# Tuning a minibinder against a Streptomyces SUKH-4 family immunity protein

Target sequence: MDSASGRNLIRFGIFGLGSSMYFDEASREVLYGRNPQDVELVNTSLSAFTQCVVRLGEIFPFYDEEADVDEWEAGAQGVEDVIREVDLDAYREGAYWYEFRWDVSMGDFRE

Starting binder, 77 residues: SKKYFLIVALPPPKDMTREEFDKILDKLEEKLRKAREENPDISAAEVKKIARDFLRENGVSEEDLGNMPFLYFKKRR

Structure prediction before any mutation:
């Protein structure tokens, strides 16, 4: 479980097909990545991560299958609002939830 | 391409070590990989059921299963 960089990362979940969720015992942050040497920040705390996951699960599906671009953006804004409310410091350009919001706005979550 | 994710156990199950749970997660990931290969349009409900059934079969208690957030998104492009 320990990484080559000296971080003590605890794997506590899986993400997608090939990535894992990690908890950093020292910083108390939640990270994700393919392995302990290649991780990036998701949330600044385990509590924040849990709230994000629960709140997003409550609004999913973000739009229906026939949604248009405006509805995709409305869904993405809903995601952004949740993340910023729960864990503002985790929401920044290029970070996990920012990219997730971008994917939502591109219609990637139509069902 | 389609993306999924599944979040399991916060905190880790009471009745097993981190090492035991890590091995279970490896097996779960492989099981979900195979399920997706067999049904690329697998539903969120079915993935959740597979994951919960698998964790139960591998010794995760009903109490711990009740405390686990599960989040699954099916992504289409």
């Amino acid at each position: 479980m320990d990484s080559a960089s000296g971080r003590n990362l605890i794997r506590f979940g899986i993400f997608g097909l090939g990535s894992s969720m990690y908890f950093d015992e020292a910083s108390r942050e939640v990270l994700y990545g393919r392995n302990p040497q290649d991780v990036e920040l998701v949330n600044t705390s385990l509590s924040a991560f849990t709230q994000c996951v629960v709140r997003l699960g409550e609004i999913f599906p973000f739009y229906d299958e026939e949604a248009d671009v405006d509805e995709w953006e409305a869904g993405a804004q809903g995601v952004e609002d949740v993340i910023r409310e729960v864990d503002l410091d985790a929401y920044r350009e290029g970070a996990y939830w920012y990219e997730f919001r971008w994917d939502v706005s591109m219609g990637d979550f139509r069902e | 391409s389609k993306k999924y994710f599944l979040i399991v156990a916060l905190p880790p199950p009471k009745d097993m070590t981190r090492e035991e749970f890590d091995k279970i997660l490896d097996k779960l990931e492989e099981k979900l990989r195979k399920a997706r290969e067999e049904n690329p349009d697998i539903s969120a409900a079915e993935v959740k059921k597979i994951a919960r059934d698998f964790l139960r079969e591998n010794g995760v208690s009903e109490e711990d299963l009740g405390n686990m957030p599960f989040l699954y998104f099916k992504k289409r492009r």

The site on this SUKH-4 family immunity protein includes a strand, target Ile10 to Phe15, against which the binder lays its first helix and first strand. Nearby, target Phe60, Phe62, Phe100 and Phe109 surround binder Phe73, while the binder's basic tail meets target Glu65, Asp103 and Asp108.

All structures and binding outcomes here are computed, and none has been tested by experiment. Each variant introduces mutations into the template, meaning the best binder so far.

## 1. Arg76→His and Arg77→Lys

Q: Do Arg76→His and Arg77→Lys reduce the binder's predicted hold on the target?

A: No, the predicted hold is about the same, and the template stays. The tail gives up salt bridges to target Glu65 and Asp108, plus a backbone hydrogen bond to the latter, which suggests these links contribute little.

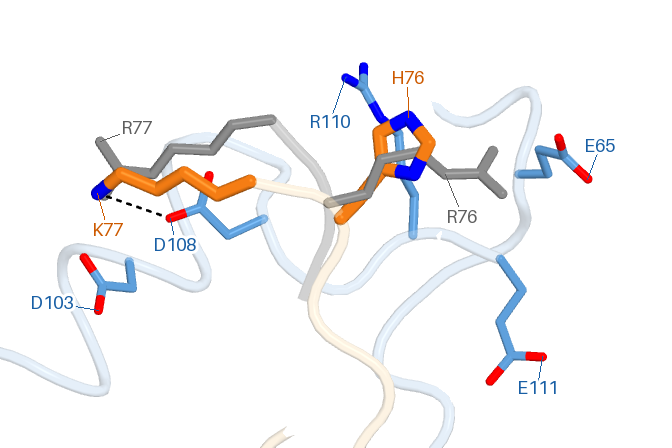
Arg76→His and Arg77→Lys, with old side chains gray and new ones orange, near target Glu65, Asp108 and Arg110 in blue. Here and below, any dashes link polar atoms that lie close in one sampled model; the text follows the consensus of the predictions, so the two can differ.

## 2. Leu25→Asp and Phe73→Asp

Q: What is the impact of Leu25→Asp and Phe73→Asp on predicted binding strength?

A: Predicted strength decreases, so both are dropped. In the template, Leu25 rests against target Arg11, Phe12 and Gly13, and Phe73 sits among the target's phenylalanines. The variant cannot be placed reliably. Burying carboxylates in these largely nonpolar spots is probably costly, though either mutation could be responsible.

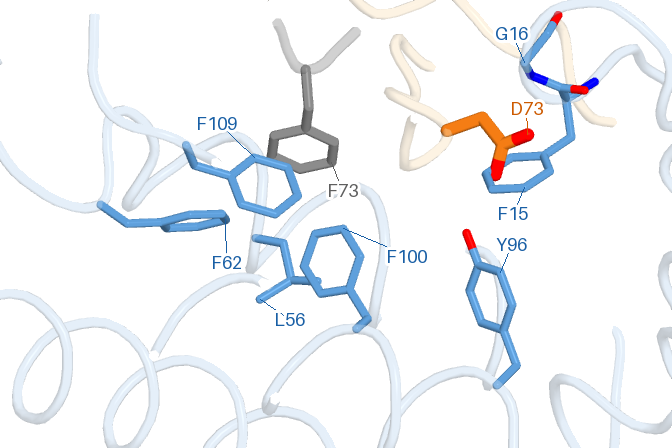
Phe73→Asp, with the variant laid onto the template's pose, near target Phe62, Phe100 and Phe109.

## 3. Asp22→Val and Leu25→Lys

Q: Consider Asp22→Val with Leu25→Lys. Does the pair raise, lower or preserve modelled binding?

A: It lowers modelled binding and is discarded. No dependable bound arrangement emerges, but valine cannot keep the salt bridge from binder Asp22 to target Arg11, and lysine would bring a positive charge near that same arginine. Either could unsettle the helix's fit.

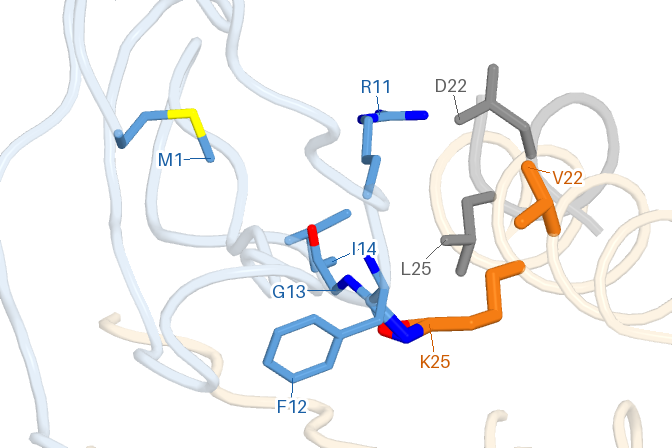
Leu25→Lys and Asp22→Val beside target Arg11, Phe12 and Gly13.

## 4. Leu25→Phe and Leu28→Lys

Q: Is predicted binding diminished in the variant with Leu25→Phe and Leu28→Lys?

A: Yes, predicted binding is diminished, and the leucines stay. Together these helix residues cover target Arg11 through Ile14. The variant's placement is uncertain, so we can only infer that the ring crowds the target strand, or that lysine is a poor partner for target Ile14.

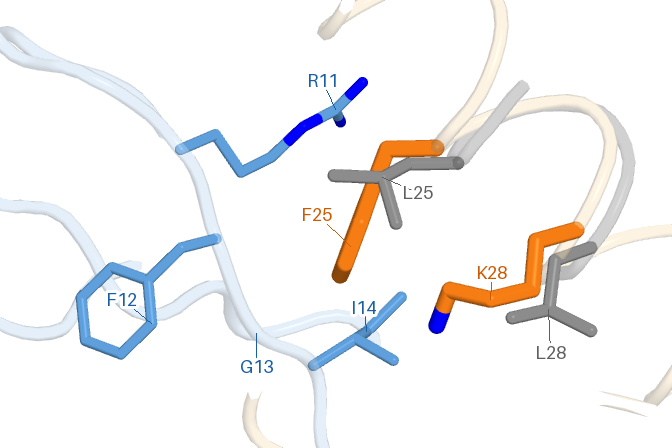
Leu25→Phe and Leu28→Lys along target Arg11 to Ile14.

## 5. Arg18→Glu and Lys74→Glu

Q: Would you expect Arg18→Glu and Lys74→Glu to improve, impair or maintain binding?

A: They roughly maintain predicted binding and are not adopted. Binder Glu18, in the helix, still touches target Ile10, but faces target Glu25 with a like charge where arginine makes a salt bridge. Tail position 74 loses contact with target Glu111. Apparently neither lost interaction is essential.

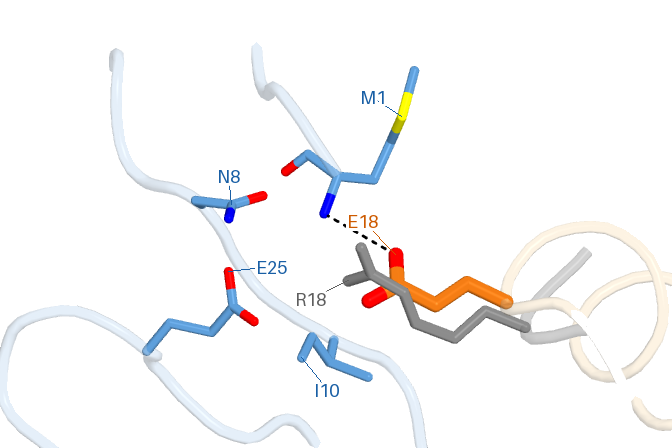
Arg18→Glu near target Asn8, Ile10 and Glu25.

## 6. Arg33→Glu and Arg77→Glu

Q: Do Arg33→Glu and Arg77→Glu loosen the modelled grip on the target?

A: No, the modelled grip hardly changes, and the template stands. Helix position 33 only grazes target Leu17 with either side chain. Tail position 77 loses its salt bridge to target Asp108, again at little apparent cost, and binder Ile7 slips from target Phe49.

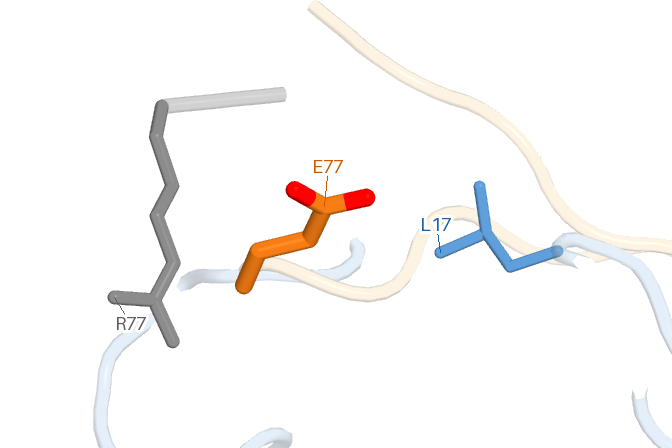
Arg77→Glu, with the old binder laid onto the new pose and target Leu17 drawn.

## 7. Leu10→Phe and Lys74→Arg

Q: How do Leu10→Phe and Lys74→Arg affect computed binding strength?

A: Computed strength is about the same, so neither is kept. The binder shifts: strand position 10 trades packing against target Phe12 and Leu46 for a backbone hydrogen bond with that phenylalanine. Binder Arg74 pairs with target Asp103, while binder Arg76 releases target Glu65. Gains and losses may cancel.

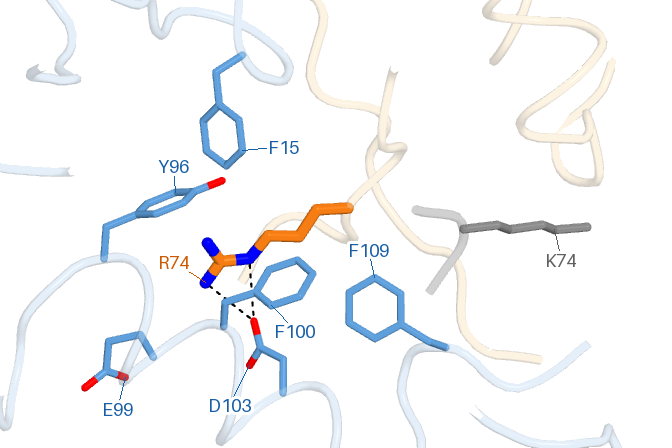
Lys74→Arg near target Asp103 and Phe109, with the old binder laid onto the new pose.

## 8. Tyr4→Trp and Glu29→Arg

Q: Consider Tyr4→Trp with Glu29→Arg. Is predicted binding raised, lowered or preserved?

A: Predicted binding is raised, and this variant becomes the template. Helix position 29 gives up its salt bridge to target Arg11 and its hydrogen bond to target Gly18. Arginine instead lies against target Ile14 and Gly18 and hydrogen-bonds to target Ser20 and the backbone of target Ser19, which may outweigh the nearby like charge. Binder Trp4 finds no stable contact, though its contribution cannot be excluded.

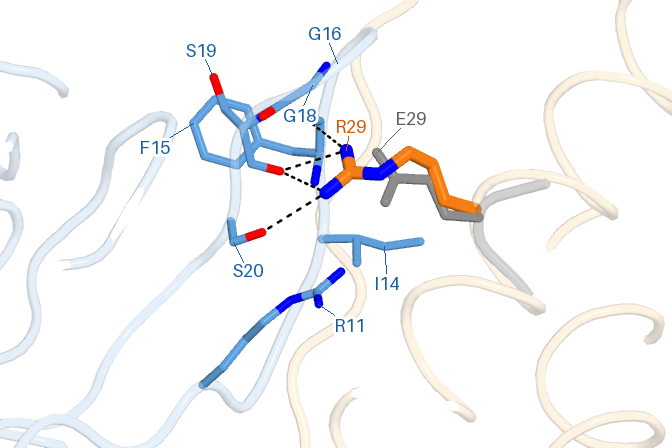
Glu29→Arg among target Arg11, Ile14, Gly18, Ser19 and Ser20.

## 9. Arg29→Lys and Lys74→Arg

Q: Is modelled binding diminished by Arg29→Lys and Lys74→Arg?

A: Yes, modelled binding is diminished, so the template stays. Binder Lys29 remains near the positive target Arg11 but lacks the hydrogen bonds to target Ser19 and Ser20. Position 74 only skims the target either way, so losing arginine's longer, branched hydrogen-bond donor is the likelier cause.

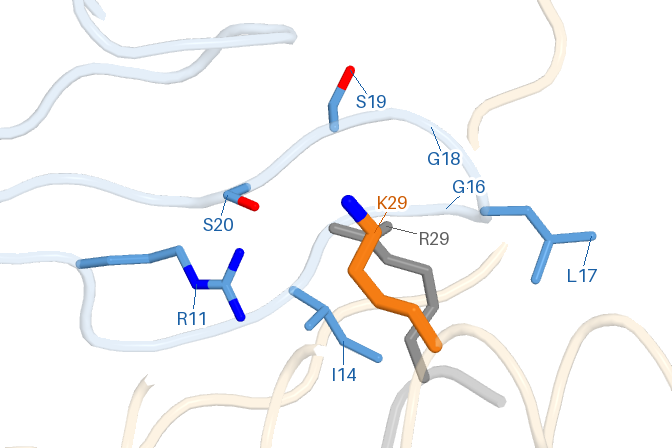
Arg29→Lys near target Arg11, Ser19 and Ser20.

## 10. Arg18→Lys and Arg29→Lys

Q: Should we expect Arg18→Lys and Arg29→Lys to improve, impair or maintain binding?

A: They impair predicted binding and are dropped. Binder position 18 loses salt bridges to target Asp2 and Glu25 and a hydrogen bond to target Asn8. Binder Lys29 again misses the target serines. Two setbacks sharing this lysine suggest that positive charge alone is insufficient there.

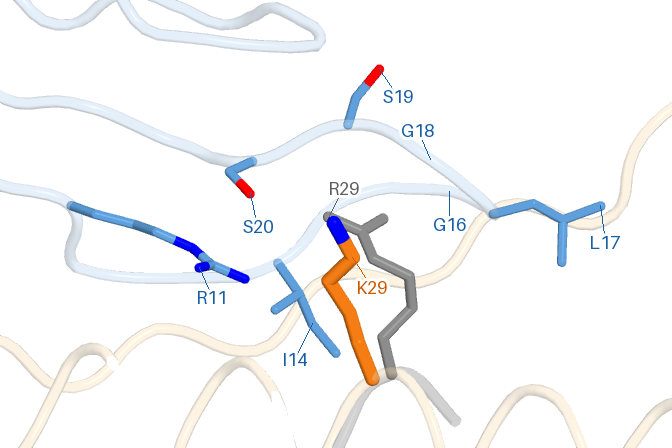
Arg29→Lys beside target Ile14, Gly18 and Ser20.

## 11. Ile7→Leu and Arg36→Phe

Q: Do Ile7→Leu and Arg36→Phe weaken the predicted hold?

A: No, the predicted hold is much the same, and neither is retained. Binder Leu7, in the first strand, gains a backbone hydrogen bond with target Ile14, while Phe36 in the binder's helix just brushes target Leu17. Binder Arg18 loses its bond to target Asn8, perhaps offsetting the gain.

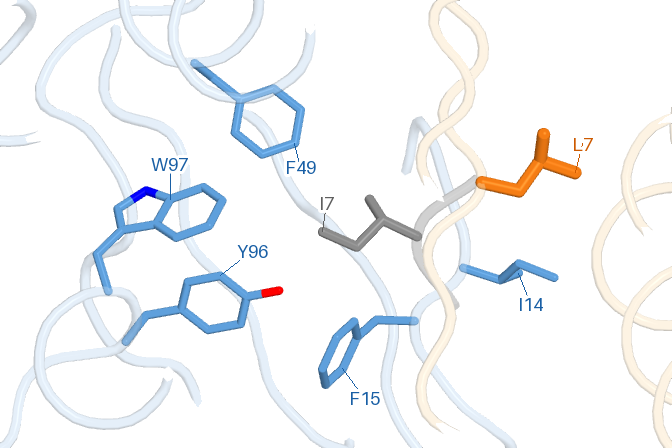
Ile7→Leu near target Ile14, Phe15 and Phe49.

## 12. Ile7→Val and Lys74→Arg

Q: What do Ile7→Val and Lys74→Arg do to computed binding strength?

A: Computed strength is essentially unaffected, and the template stands. Binder Val7 touches target Ile14 and hydrogen-bonds to it through the backbone, while binder Arg74 stays peripheral. Position 7 seems to accept several branched nonpolar side chains.

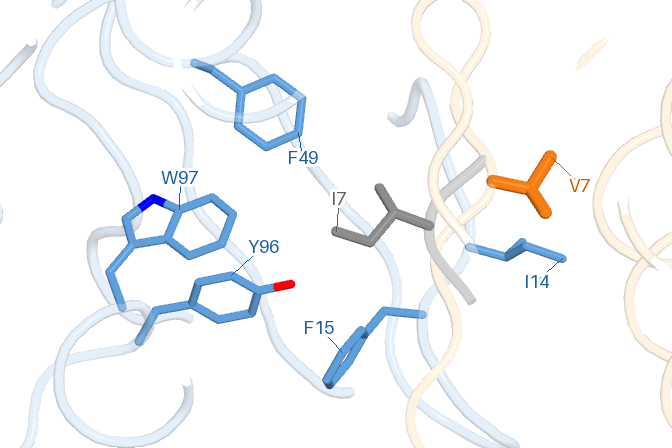
Ile7→Val near target Ile14, Phe15 and Tyr96.

## 13. Phe5→Leu and Pro69→Leu

Q: Consider Phe5→Leu with Pro69→Leu. Do they raise, lower or preserve predicted binding?

A: They raise predicted binding greatly, giving a new template. Loop position 5 leaves target Tyr96 and Phe100 for a backbone hydrogen bond with target Gly16. Binder Trp4 now hydrogen-bonds to target Tyr96, and binder Leu6 meets target Val53. Binder Leu69 makes little contact, but replacing proline restores a backbone NH and may steady the second strand. The two effects cannot be separated.

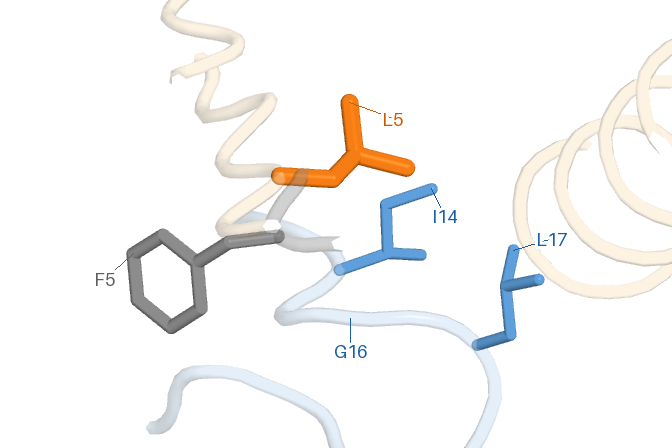
Phe5→Leu near target Ile14, Gly16 and Leu17, with the old binder laid onto the new pose.

## 14. Leu5→Met and Arg18→Leu

Q: Is computed binding diminished in the variant with Leu5→Met and Arg18→Leu?

A: Yes, computed binding falls sharply, and both are rejected. Binder Met5 keeps the backbone bond to target Gly16 but loses the packing there, while binder Leu18 settles against target Ile10. Binder Trp4 loses its bond to target Tyr96, and binder Leu6 leaves target Phe49 and Val53. These indirect losses may outweigh gains elsewhere.

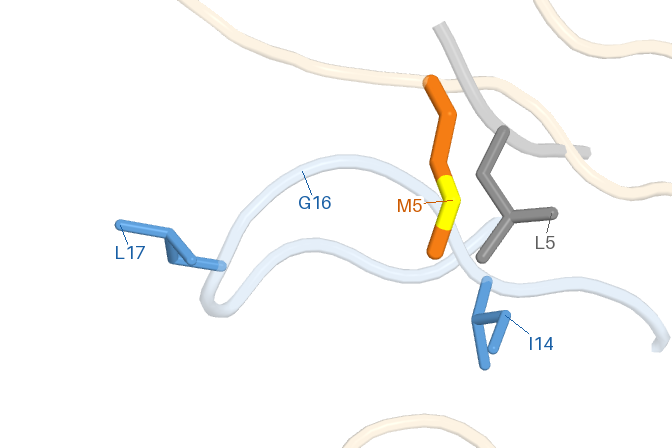
Leu5→Met beside target Ile14, Gly16 and Leu17.

## 15. Leu25→Phe and Lys74→Arg

Q: Would you expect Leu25→Phe and Lys74→Arg to improve, impair or maintain binding?

A: They severely impair predicted binding, so the template stays. Binder Phe25 covers target Phe12 through Ile14, but binder Val8 loses contact with target Gly13, and the bond from binder Trp4 to target Tyr96 disappears. Since binder Arg74 scarcely reaches the target, the ring's bulk plausibly displaces the binder's first strand.

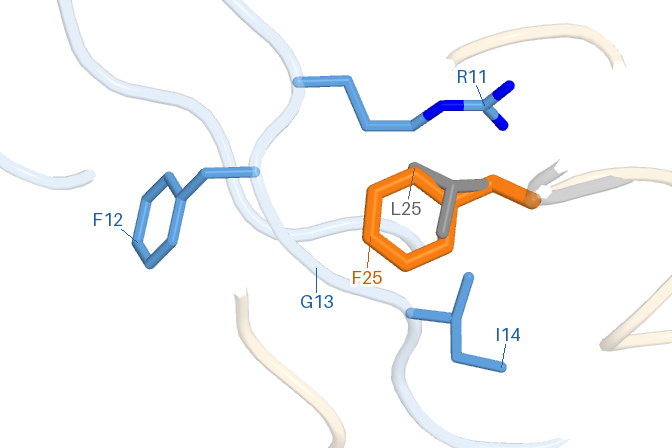
Leu25→Phe against target Phe12, Gly13 and Ile14.

## 16. Leu6→Met and Leu25→Arg

Q: Do Leu6→Met and Leu25→Arg reduce the modelled hold on the target?

A: Yes, the modelled hold is greatly reduced, and neither is kept. Strand position 6 exchanges nonpolar contacts with target Phe15, Met21, Phe49 and Val53 for packing and a backbone bond at target Gly16. Binder Arg25 hydrogen-bonds to the backbone of target Arg11 but approaches its positive charge, and binder Trp4 loses contacts with target Phe15 and Tyr96. Repulsion and lost packing may both contribute.

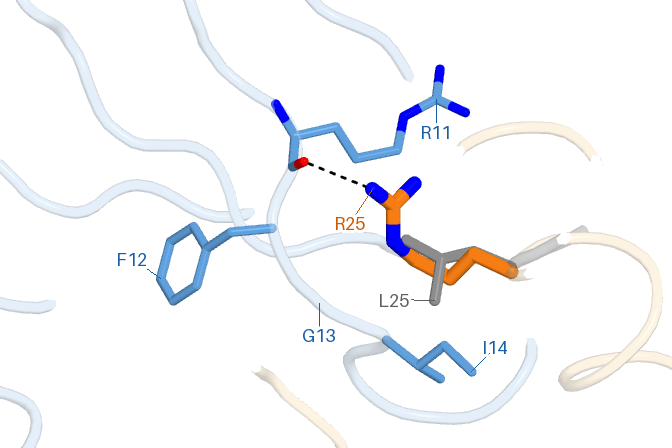
Leu25→Arg beside target Arg11, Phe12 and Ile14.

## 17. Leu5→Arg and Asp22→Ser

Q: What is the impact of Leu5→Arg and Asp22→Ser on predicted binding strength?

A: Predicted strength increases, and both enter the template. Binder position 5 moves from target Gly16 to target Phe109, while binder Ser22 hydrogen-bonds to target Arg11, which the aspartate only rests against. Binder Leu6 sheds nonpolar contacts, but it and binder Val8 gain backbone bonds to target Gly16 and Ile14, respectively. Better strand pairing may explain the gain, though neither mutation is tested alone.

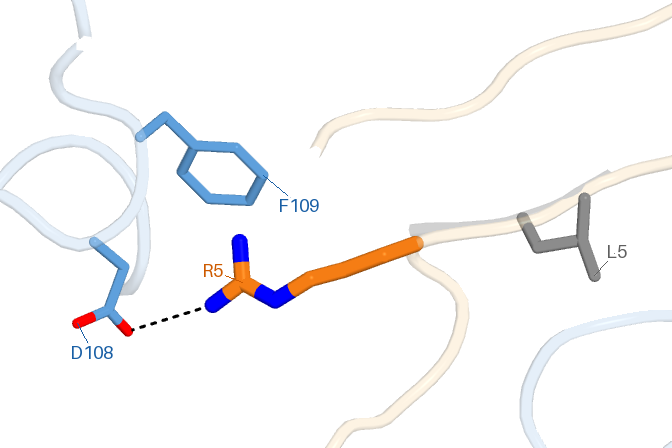
Leu5→Arg near target Asp108 and Phe109, with the old binder laid onto the new pose.

## What this target wants from a binder

The best design is variant 17, predicted to bind far better than the start, with a confidently modelled interface. It carries Tyr4→Trp, Phe5→Arg, Asp22→Ser, Glu29→Arg and Pro69→Leu.

Final sequence: SKKWRLIVALPPPKDMTREEFSKILDKLREKLRKAREENPDISAAEVKKIARDFLRENGVSEEDLGNMLFLYFKKRR

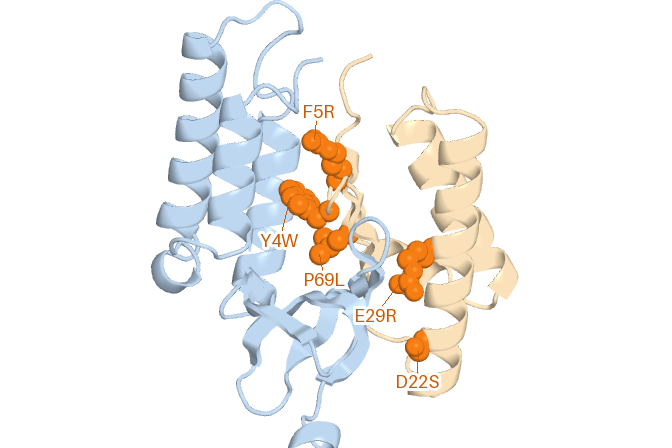
The final complex, with the target pale blue, the binder pale orange and side chains that differ from the start as orange spheres.

The predictions favor a binder strand whose positions 6, 8 and 10 pair through the backbone with target Gly16, Ile14 and Phe12. Around it, they favor nonpolar cover for the target's aromatic residues: binder Trp4 against target Phe15, Tyr96 and Phe100, binder Ile7 and Leu69 against target Phe49, and binder Phe73 in the phenylalanine cluster. Binder position 5 accepts arginine, which lies against target Phe109.

On the helix, they favor leucines at 25 and 28 over the target strand, polar partners for target Arg11 at 22 and 26, and arginine over lysine at 29. Every variant with a charged or aromatic residue at 25 fares worse, so these are best avoided, as is a charge at 73. Salt bridges from the tail appear to matter little. Because the mutations come in pairs, each preference for a single position remains an inference.